Biochemist: What are we starting from?

The target, the transcriptional activator RhaS: MLEVVRHIAGEELISAVQEVLSCDKLREALDVSVVAIDLDPTLPEALKLALELMHNNIEEPVDVGEISRYVGISKRHLERLFCRHVKATPPRYYMELRLTRARQLLQQANKSLTEVSVACGFKTLSHFHRCFRQLFGMGPREFRESNRYTA

The starting nanobody, numbered sequentially along its chain: QVQLVESGGGLVQAGGSLRLSCAASGRTSATGPAGWFRQAPGKEREIVGAIWGVFGFTYYADSVRGRVTISRDYAQNTVYLQMNSLKPEDTAVYYCAASRGYGGAPMTNPDDVDYWGQGTQVTVSS

Structure prediction before any mutation:
């Protein structure tokens, strides 16, 4: 994850982010399944670039059409690559990525629900609540107040 | 038509391990909600664990947390339940379960299940 951020965001921003994220405990908290997709060397280059762009643009999500133009293929071709290799549509993958980040941020005591929603690219708190509940089966406030997910 | 076929059940000694498999056939979402329920004699069917989403989110019931792991082989559309440190209380019929949705939520309530397997017996002797 840190290497992808460095590739896109520039050296000075990366240094500041690394100071915040450089703790081994923070790195160990990252979802291993997300990292595994990013590290598959057999993925087509256009797909790798699209995944990198999504992972580096969580607070300001990039439209899938713009992603396809950036990586130099049609939107339909990008959708086929996601179906074949990721087993999800680009919007579905991107939403799950952003909500995974939100779940991590909710475990930190220093961010309000509004701050988490904004950090994950949601325009309204109500939309964030609905998407989060749809994916995880409970609202974000309920999740934060729970010591474990019990349903 | 979707069919779920469990395998791997049987008799095992307390403290032992067992791995259940659930192969799905038919049109199912590779990332949709799936999981395992169990039913001991005289008791209601209860959640053991669920897996859903592209990132493989998991949920485990408190009674098995720390002793079971759910995993998924997306290429073969198969869900596994690895059970360790088995106790006589784990004796039950274990059911594979799946839902038609694309996996927007954990499938922890039996009423949310669209497809059930026939069940496989797990017996843990002391």
């Amino acid at each position: 994850m840190l290497e992808v951020v460095r590739h896109i965001a520039g050296e000075e921003l990366i240094s500041a982010v690394q100071e915040v994220l450089s703790c081994d405990k923070l790195r160990e908290a990252l979802d291993v399944s997300v990292v595994a997709i990013d590290l598959d060397p057999t993925l087509p280059e256009a797909l790798k670039l699209a995944l990198e762009l999504m992972h580096n643009n969580i607070e300001e999500p990039v439209d899938v059409g713009e992603i396809s133009r950036y990586v130099g293929i049609s939107k339909r071709h990008l959708e086929r690559l996601f179906c074949r290799h990721v087993k999800a549509t680009p919007p579905r993958y991107y939403m799950e990525l952003r909500l995974t980040r939100a779940r991590q941020l909710l475990q930190q005591a220093n961010k309000s629900l509004t701050e988490v929603s904004v950090a994950c690219g949601f325009k309204t708190l109500s939309h964030f609540h609905r998407c989060f509940r749809q994916l995880f089966g409970m609202g974000p406030r309920e999740f934060r107040e729970s010591n474990r997910y019990t349903a | 038509q979707v069919q779920l076929v469990e395998s791997g059940g049987g008799l095992v000694q307390a403290g032992g391990s067992l791995r259940l498999s659930c192969a799905a056939s038919g049109r199912t979402s590779a990332t949709g909600p799936a999981g395992w329920f169990r039913q001991a004699p005289g008791k209601e069917r209860e959640i053991v664990g669920a897996i859903w989403g592209v990132f493989g989110f998991t949920y485990y019931a408190d009674s098995v947390r720390g002793r079971v792991t759910i995993s998924r082989d997306y290429a073969q559309n198969t869900v596994y339940l690895q059970m360790n440190s088995l106790k006589p209380e784990d004796t039950a019929v274990y059911y594979c379960a799946a839902s038609r949705g694309y996996g927007g939520a954990p499938m922890t309530n039996p009423d949310d299940v669209d497809y059930w397997g026939q069940g496989t017996q797990v017996t843990v002797s002391s």

Structural biologist: All structures and binding effects here are computed predictions, not measurements. In the binder's CDR2, V54 and F55 rest on the target helix carrying Y93, E96 and L97. W52 and F57 meet target L135 and F136 on another helix. From CDR3, Y102 reaches target R92, A105 pairs backbones with Q134, and P106 touches F136.

Biochemist: What does F55→Y do in CDR2?

Structural biologist: It ranks far worse. F55 lies against target Y93, E96 and L97, with a backbone hydrogen bond to S33. With tyrosine, no reliable pose emerges. This largely nonpolar spot may not accommodate a hydroxyl.

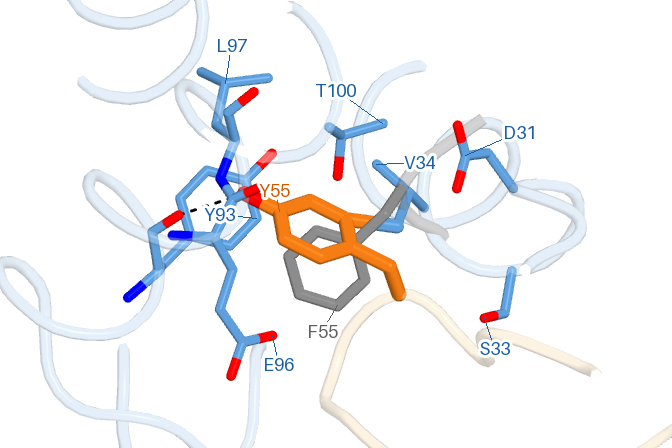
F55→Y near target Y93, E96 and L97, with the old side chain gray, the new one orange and target residues blue. Dashes in these pictures mark polar contacts in a single prediction; the description keeps to bonds found in a majority of the models.

Biochemist: And Y102→F, in CDR3?

Structural biologist: Predicted binding is essentially unchanged. Tyrosine hydrogen-bonds to target R92 and leans on it, while phenylalanine only grazes it in a shifted pose. The hydroxyl seems dispensable, but Y102 stays.

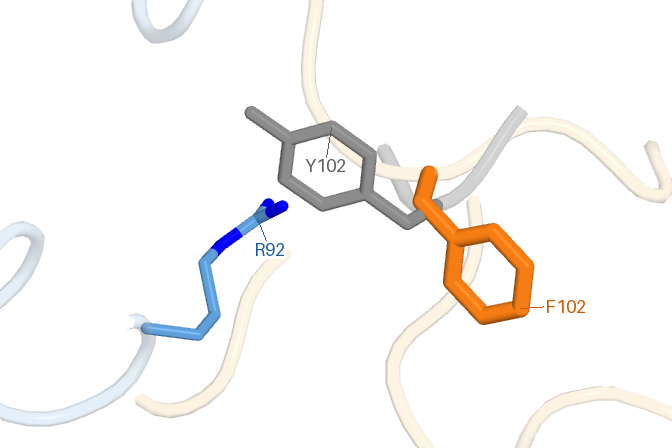
Y102→F beside target R92.

Biochemist: What about its neighbor, G101→D?

Structural biologist: That ranks better and becomes the working design. Neither residue touches the target consistently, so direct contacts don't explain the gain. The pose shifts, and replacing a flexible glycine might help shape CDR3.

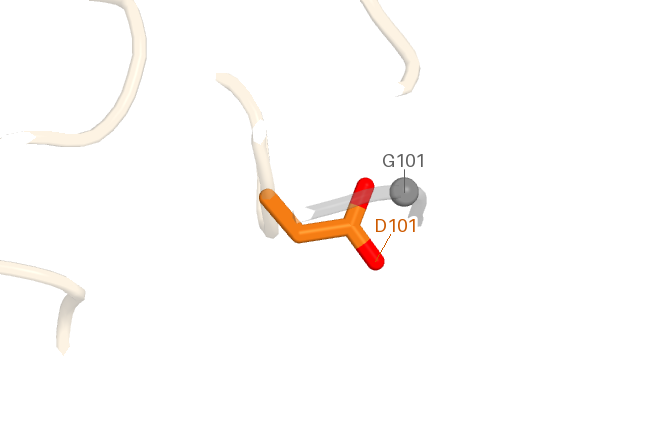
G101→D, with no target residue close enough to draw.

Biochemist: How does W52→F fare in CDR2?

Structural biologist: The modelled interaction gets weaker. Both rings contact target F136, but phenylalanine lacks the indole NH and loses the hydrogen bond to L135's backbone. The binder shifts, gaining contacts that include a salt bridge from D101 to target R92, while Y102 stops packing there. The gains apparently don't compensate.

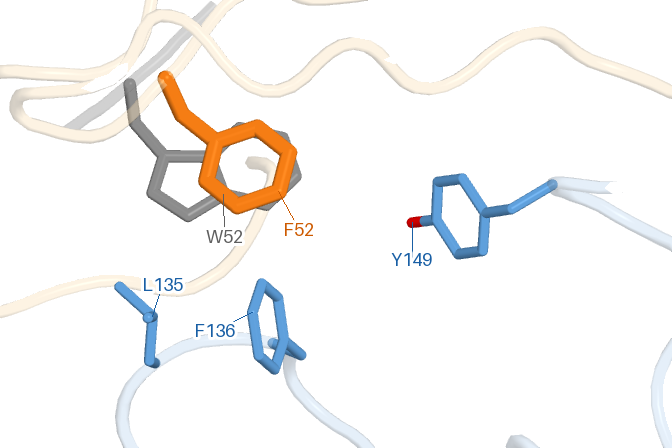
W52→F beside target L135 and F136.

Biochemist: Next is F57→E/G104→M, spanning CDR2 and CDR3.

Structural biologist: It is far inferior by the score, with no trustworthy pose. F57 covers target E96, L135 and F136, whereas G104 has no lasting contact. Putting a negative charge by E96 and two hydrophobic side chains could be costly, but this round can't separate the replacements.

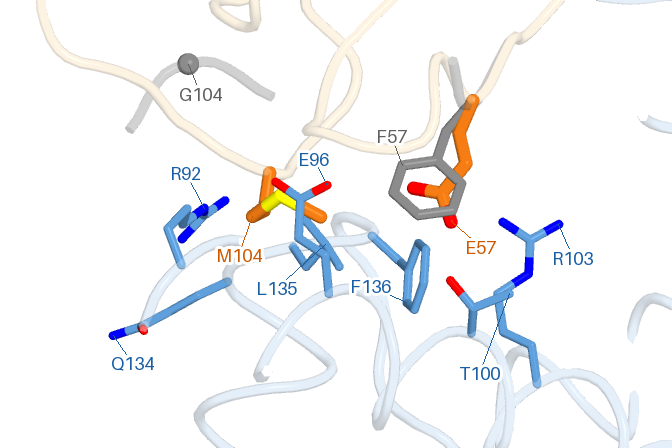
F57→E/G104→M overlaid on the earlier pose, near target E96, Q134, L135 and F136.

Biochemist: And W52→F/F57→E, both in CDR2?

Structural biologist: Predicted binding is greatly reduced, and the placement is uncertain. The pair removes both the NH that bonds to target L135 and one of the rings covering F136, probably leaving that patch poorly matched.

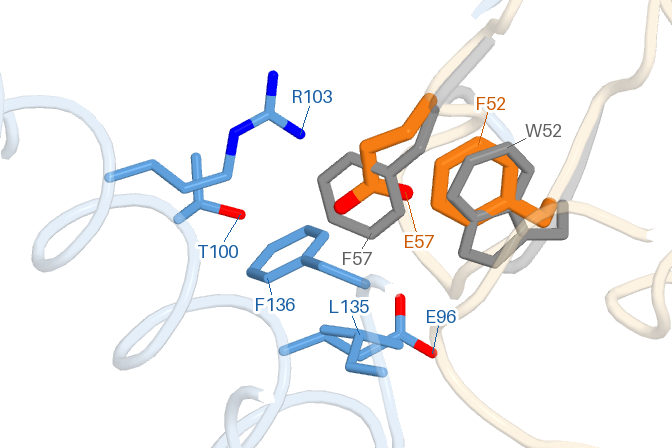
W52→F/F57→E overlaid on the earlier pose, near target L135 and F136.

Biochemist: What happens in CDR1 with A30→S/T31→N?

Structural biologist: It ranks about the same, so the working design stands. Serine touches the target's loop residue K87 as alanine does. T31 only brushes A36 and K87, while asparagine hydrogen-bonds to K87's backbone in a shifted pose. That bond may merely replace one with water.

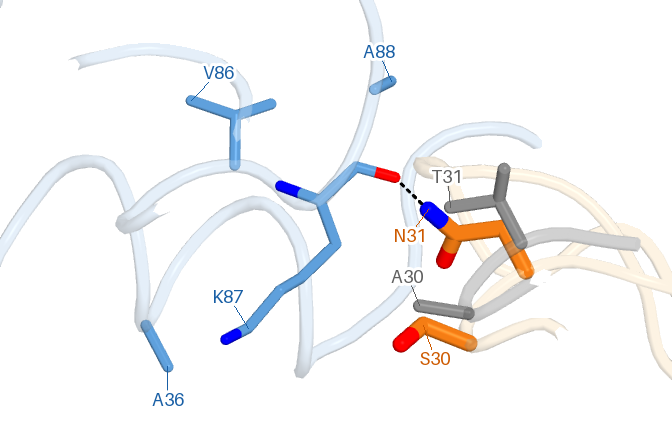
A30→S/T31→N near target A36 and K87.

Biochemist: Then F57→E with the CDR3 replacement T108→Q?

Structural biologist: The modelled interaction is much weaker. Glutamate forms a salt bridge with target R103 and still touches F136, but the ring's contacts with E96 and L135 disappear. The pose moves, and binder W52 stops packing against F136. Neither residue at 108 makes steady contact. The salt bridge seems a poor trade for aromatic packing, though F57→E never appears alone.

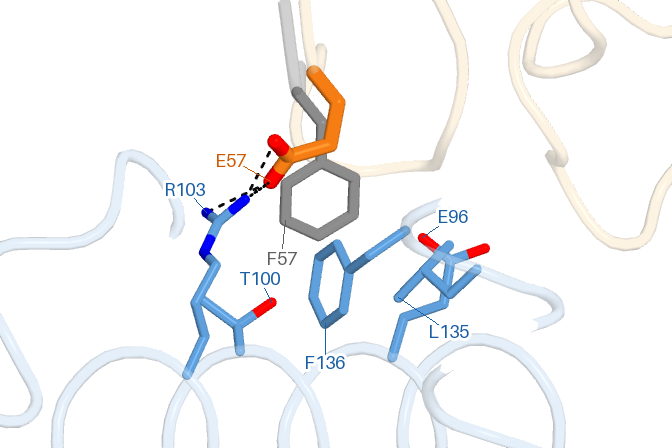
F57→E near target E96, R103, L135 and F136.

Biochemist: What comes of F55→Y/Y102→P?

Structural biologist: It ranks far worse and yields no dependable pose. In the working design, Y102 lies against target R92 and L135 and hydrogen-bonds to E96. Proline can't reproduce that reach and constrains the backbone. Still, F55→Y alone is very costly in the first round, so proline's share is unclear.

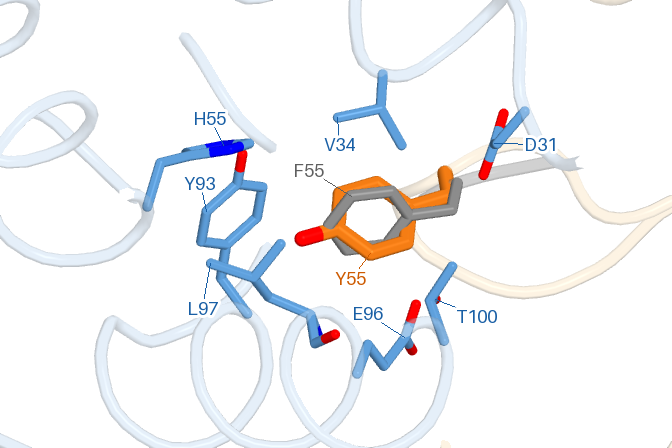
F55→Y near target V34, Y93, E96 and L97.

Biochemist: And V54→P, in CDR2?

Structural biologist: Predicted binding drops sharply, with no credible pose. V54 nestles against target A36, Y93 and E96, and its backbone hydrogen-bonds to A36 and E96. Proline has no backbone NH to donate and may distort the loop, either of which could explain the loss.

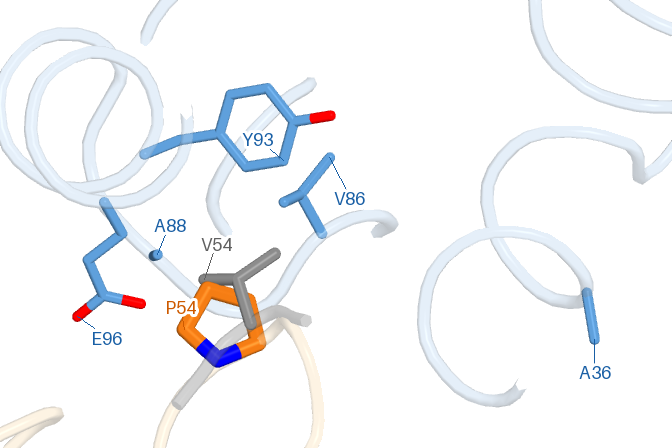
V54→P near target A36, Y93 and E96.

Biochemist: How about G53→A/Y102→V?

Structural biologist: By the score it is far inferior, and no convincing pose is found. G53, in CDR2, just skims target E96, so even a methyl could crowd it. Valine at 102 is probably too short to span R92 and L135. Either could be responsible.

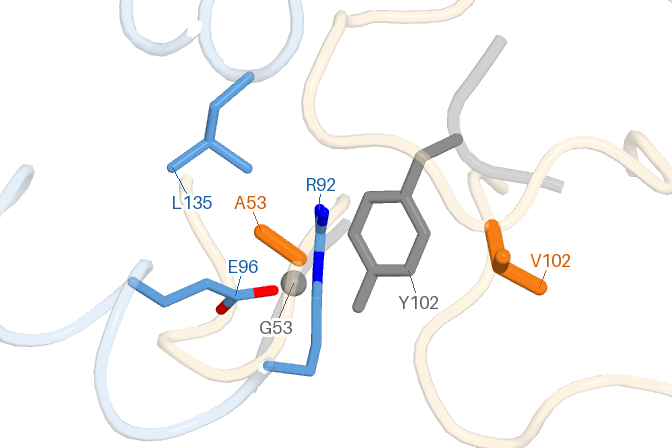
G53→A/Y102→V overlaid on the earlier pose, near target R92, E96 and L135.

Biochemist: And F55→I/Y102→E?

Structural biologist: This ranks much worse, again without a reliable pose. Isoleucine is hydrophobic but lacks F55's flat face for target Y93 and L97. Glutamate at 102 might suit R92, yet could repel E96. Two rings go at once, so neither takes the blame alone.

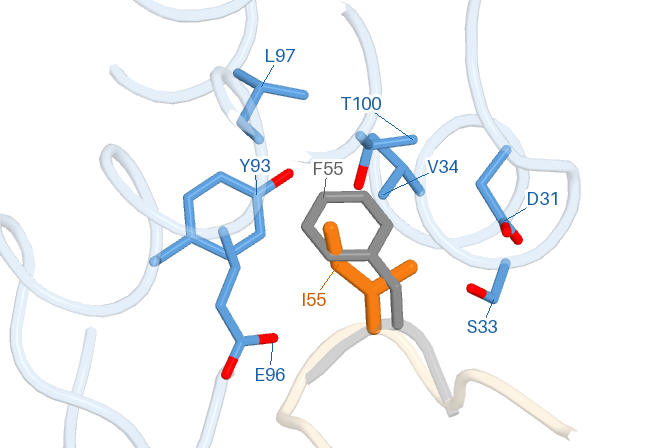
F55→I near target Y93, E96 and L97.

Biochemist: What does A30→P/F57→V give?

Structural biologist: Predicted binding is reduced. Proline keeps alanine's contact with target K87, but valine holds only F136, losing E96 and L135. As the pose shifts, binder D101 gains a salt bridge to R92, while W52 and Y102 lose their packing on F136 and R92 respectively. The smaller side chain at 57 is the likelier cause.

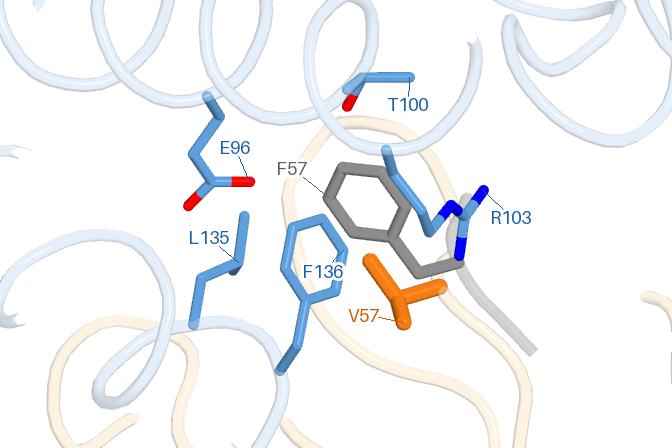
F57→V near target E96, L135 and F136.

Biochemist: And W52→F/V54→A?

Structural biologist: The modelled interaction gets far weaker, leaving no clear pose. Position 52 again loses the NH that bonds to target L135, and alanine offers Y93 and E96 less surface than valine. The drop exceeds that of W52→F alone, suggesting that valine's bulk matters too.

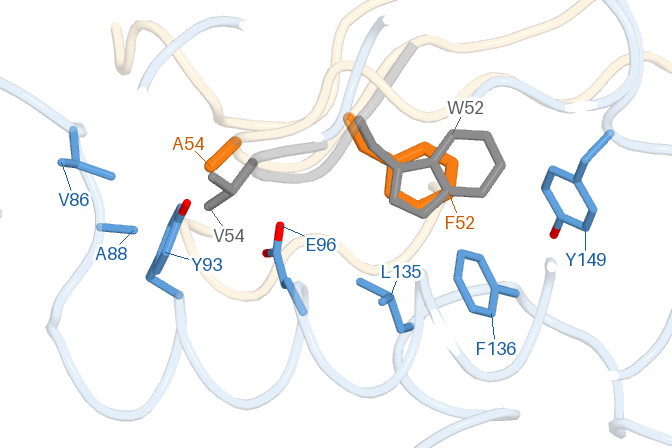
W52→F/V54→A near target Y93, E96, L135 and F136.

Biochemist: What about G104→M/T108→Q, both in CDR3?

Structural biologist: Predicted binding is improved, and both enter the working design. Neither original residue holds a steady contact. Now M104 forms backbone-to-backbone hydrogen bonds with target Q134 and L135 and lies against F136 and G137, while Q108 hydrogen-bonds to G137's backbone. In the shifted pose, binder T31 also bonds to K87's backbone, and V54 reaches V86. The pair seems to clasp the helix end, though neither earns sole credit. Their earlier poor showings both include F57→E.

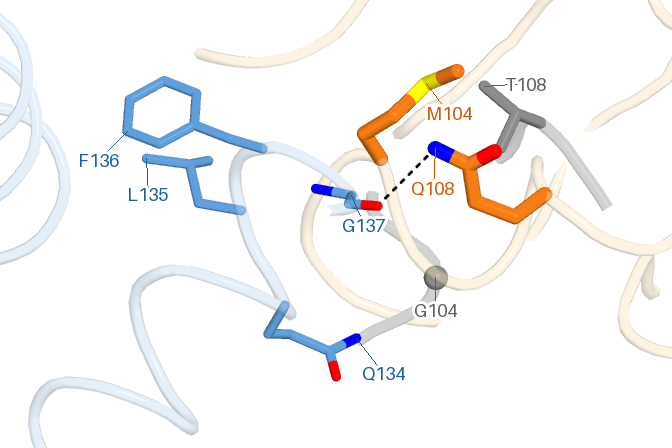
G104→M/T108→Q beside target Q134, L135, F136 and G137, with the old binder overlaid on the new pose.

Biochemist: Which design is best overall?

Structural biologist: The one carrying G101→D/G104→M/T108→Q. It ranks far better than the start, and its interface is confidently predicted.

Its sequence: QVQLVESGGGLVQAGGSLRLSCAASGRTSATGPAGWFRQAPGKEREIVGAIWGVFGFTYYADSVRGRVTISRDYAQNTVYLQMNSLKPEDTAVYYCAASRDYGMAPMQNPDDVDYWGQGTQVTVSS

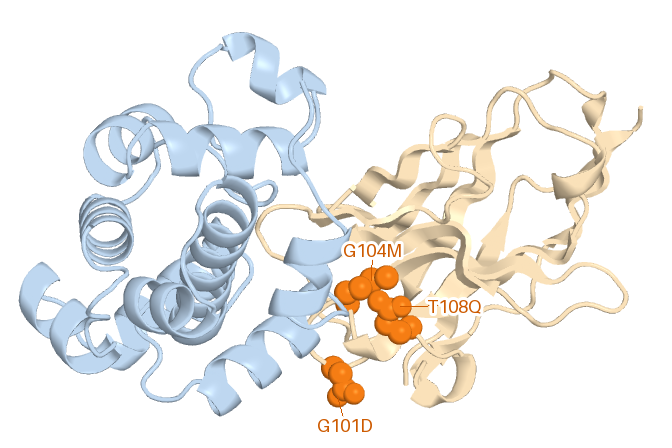
The final complex, with the target pale blue, the binder pale orange and the changed side chains as orange spheres.

Biochemist: So what does this target want from a binder?

Structural biologist: The predictions favor a largely hydrophobic CDR2: valine at 54 and phenylalanine at 55 against the target's Y93–L97 stretch, with tryptophan at 52 and phenylalanine at 57 over L135 and F136. In CDR3 they favor aspartate at 101, a ring at 102, and methionine at 104 with glutamine at 108 along target Q134–G137. They disfavor tyrosine at 55, proline at 54, and a smaller ring at 52. Designs that shrink or charge 57 also rank worse, even when they gain a salt bridge.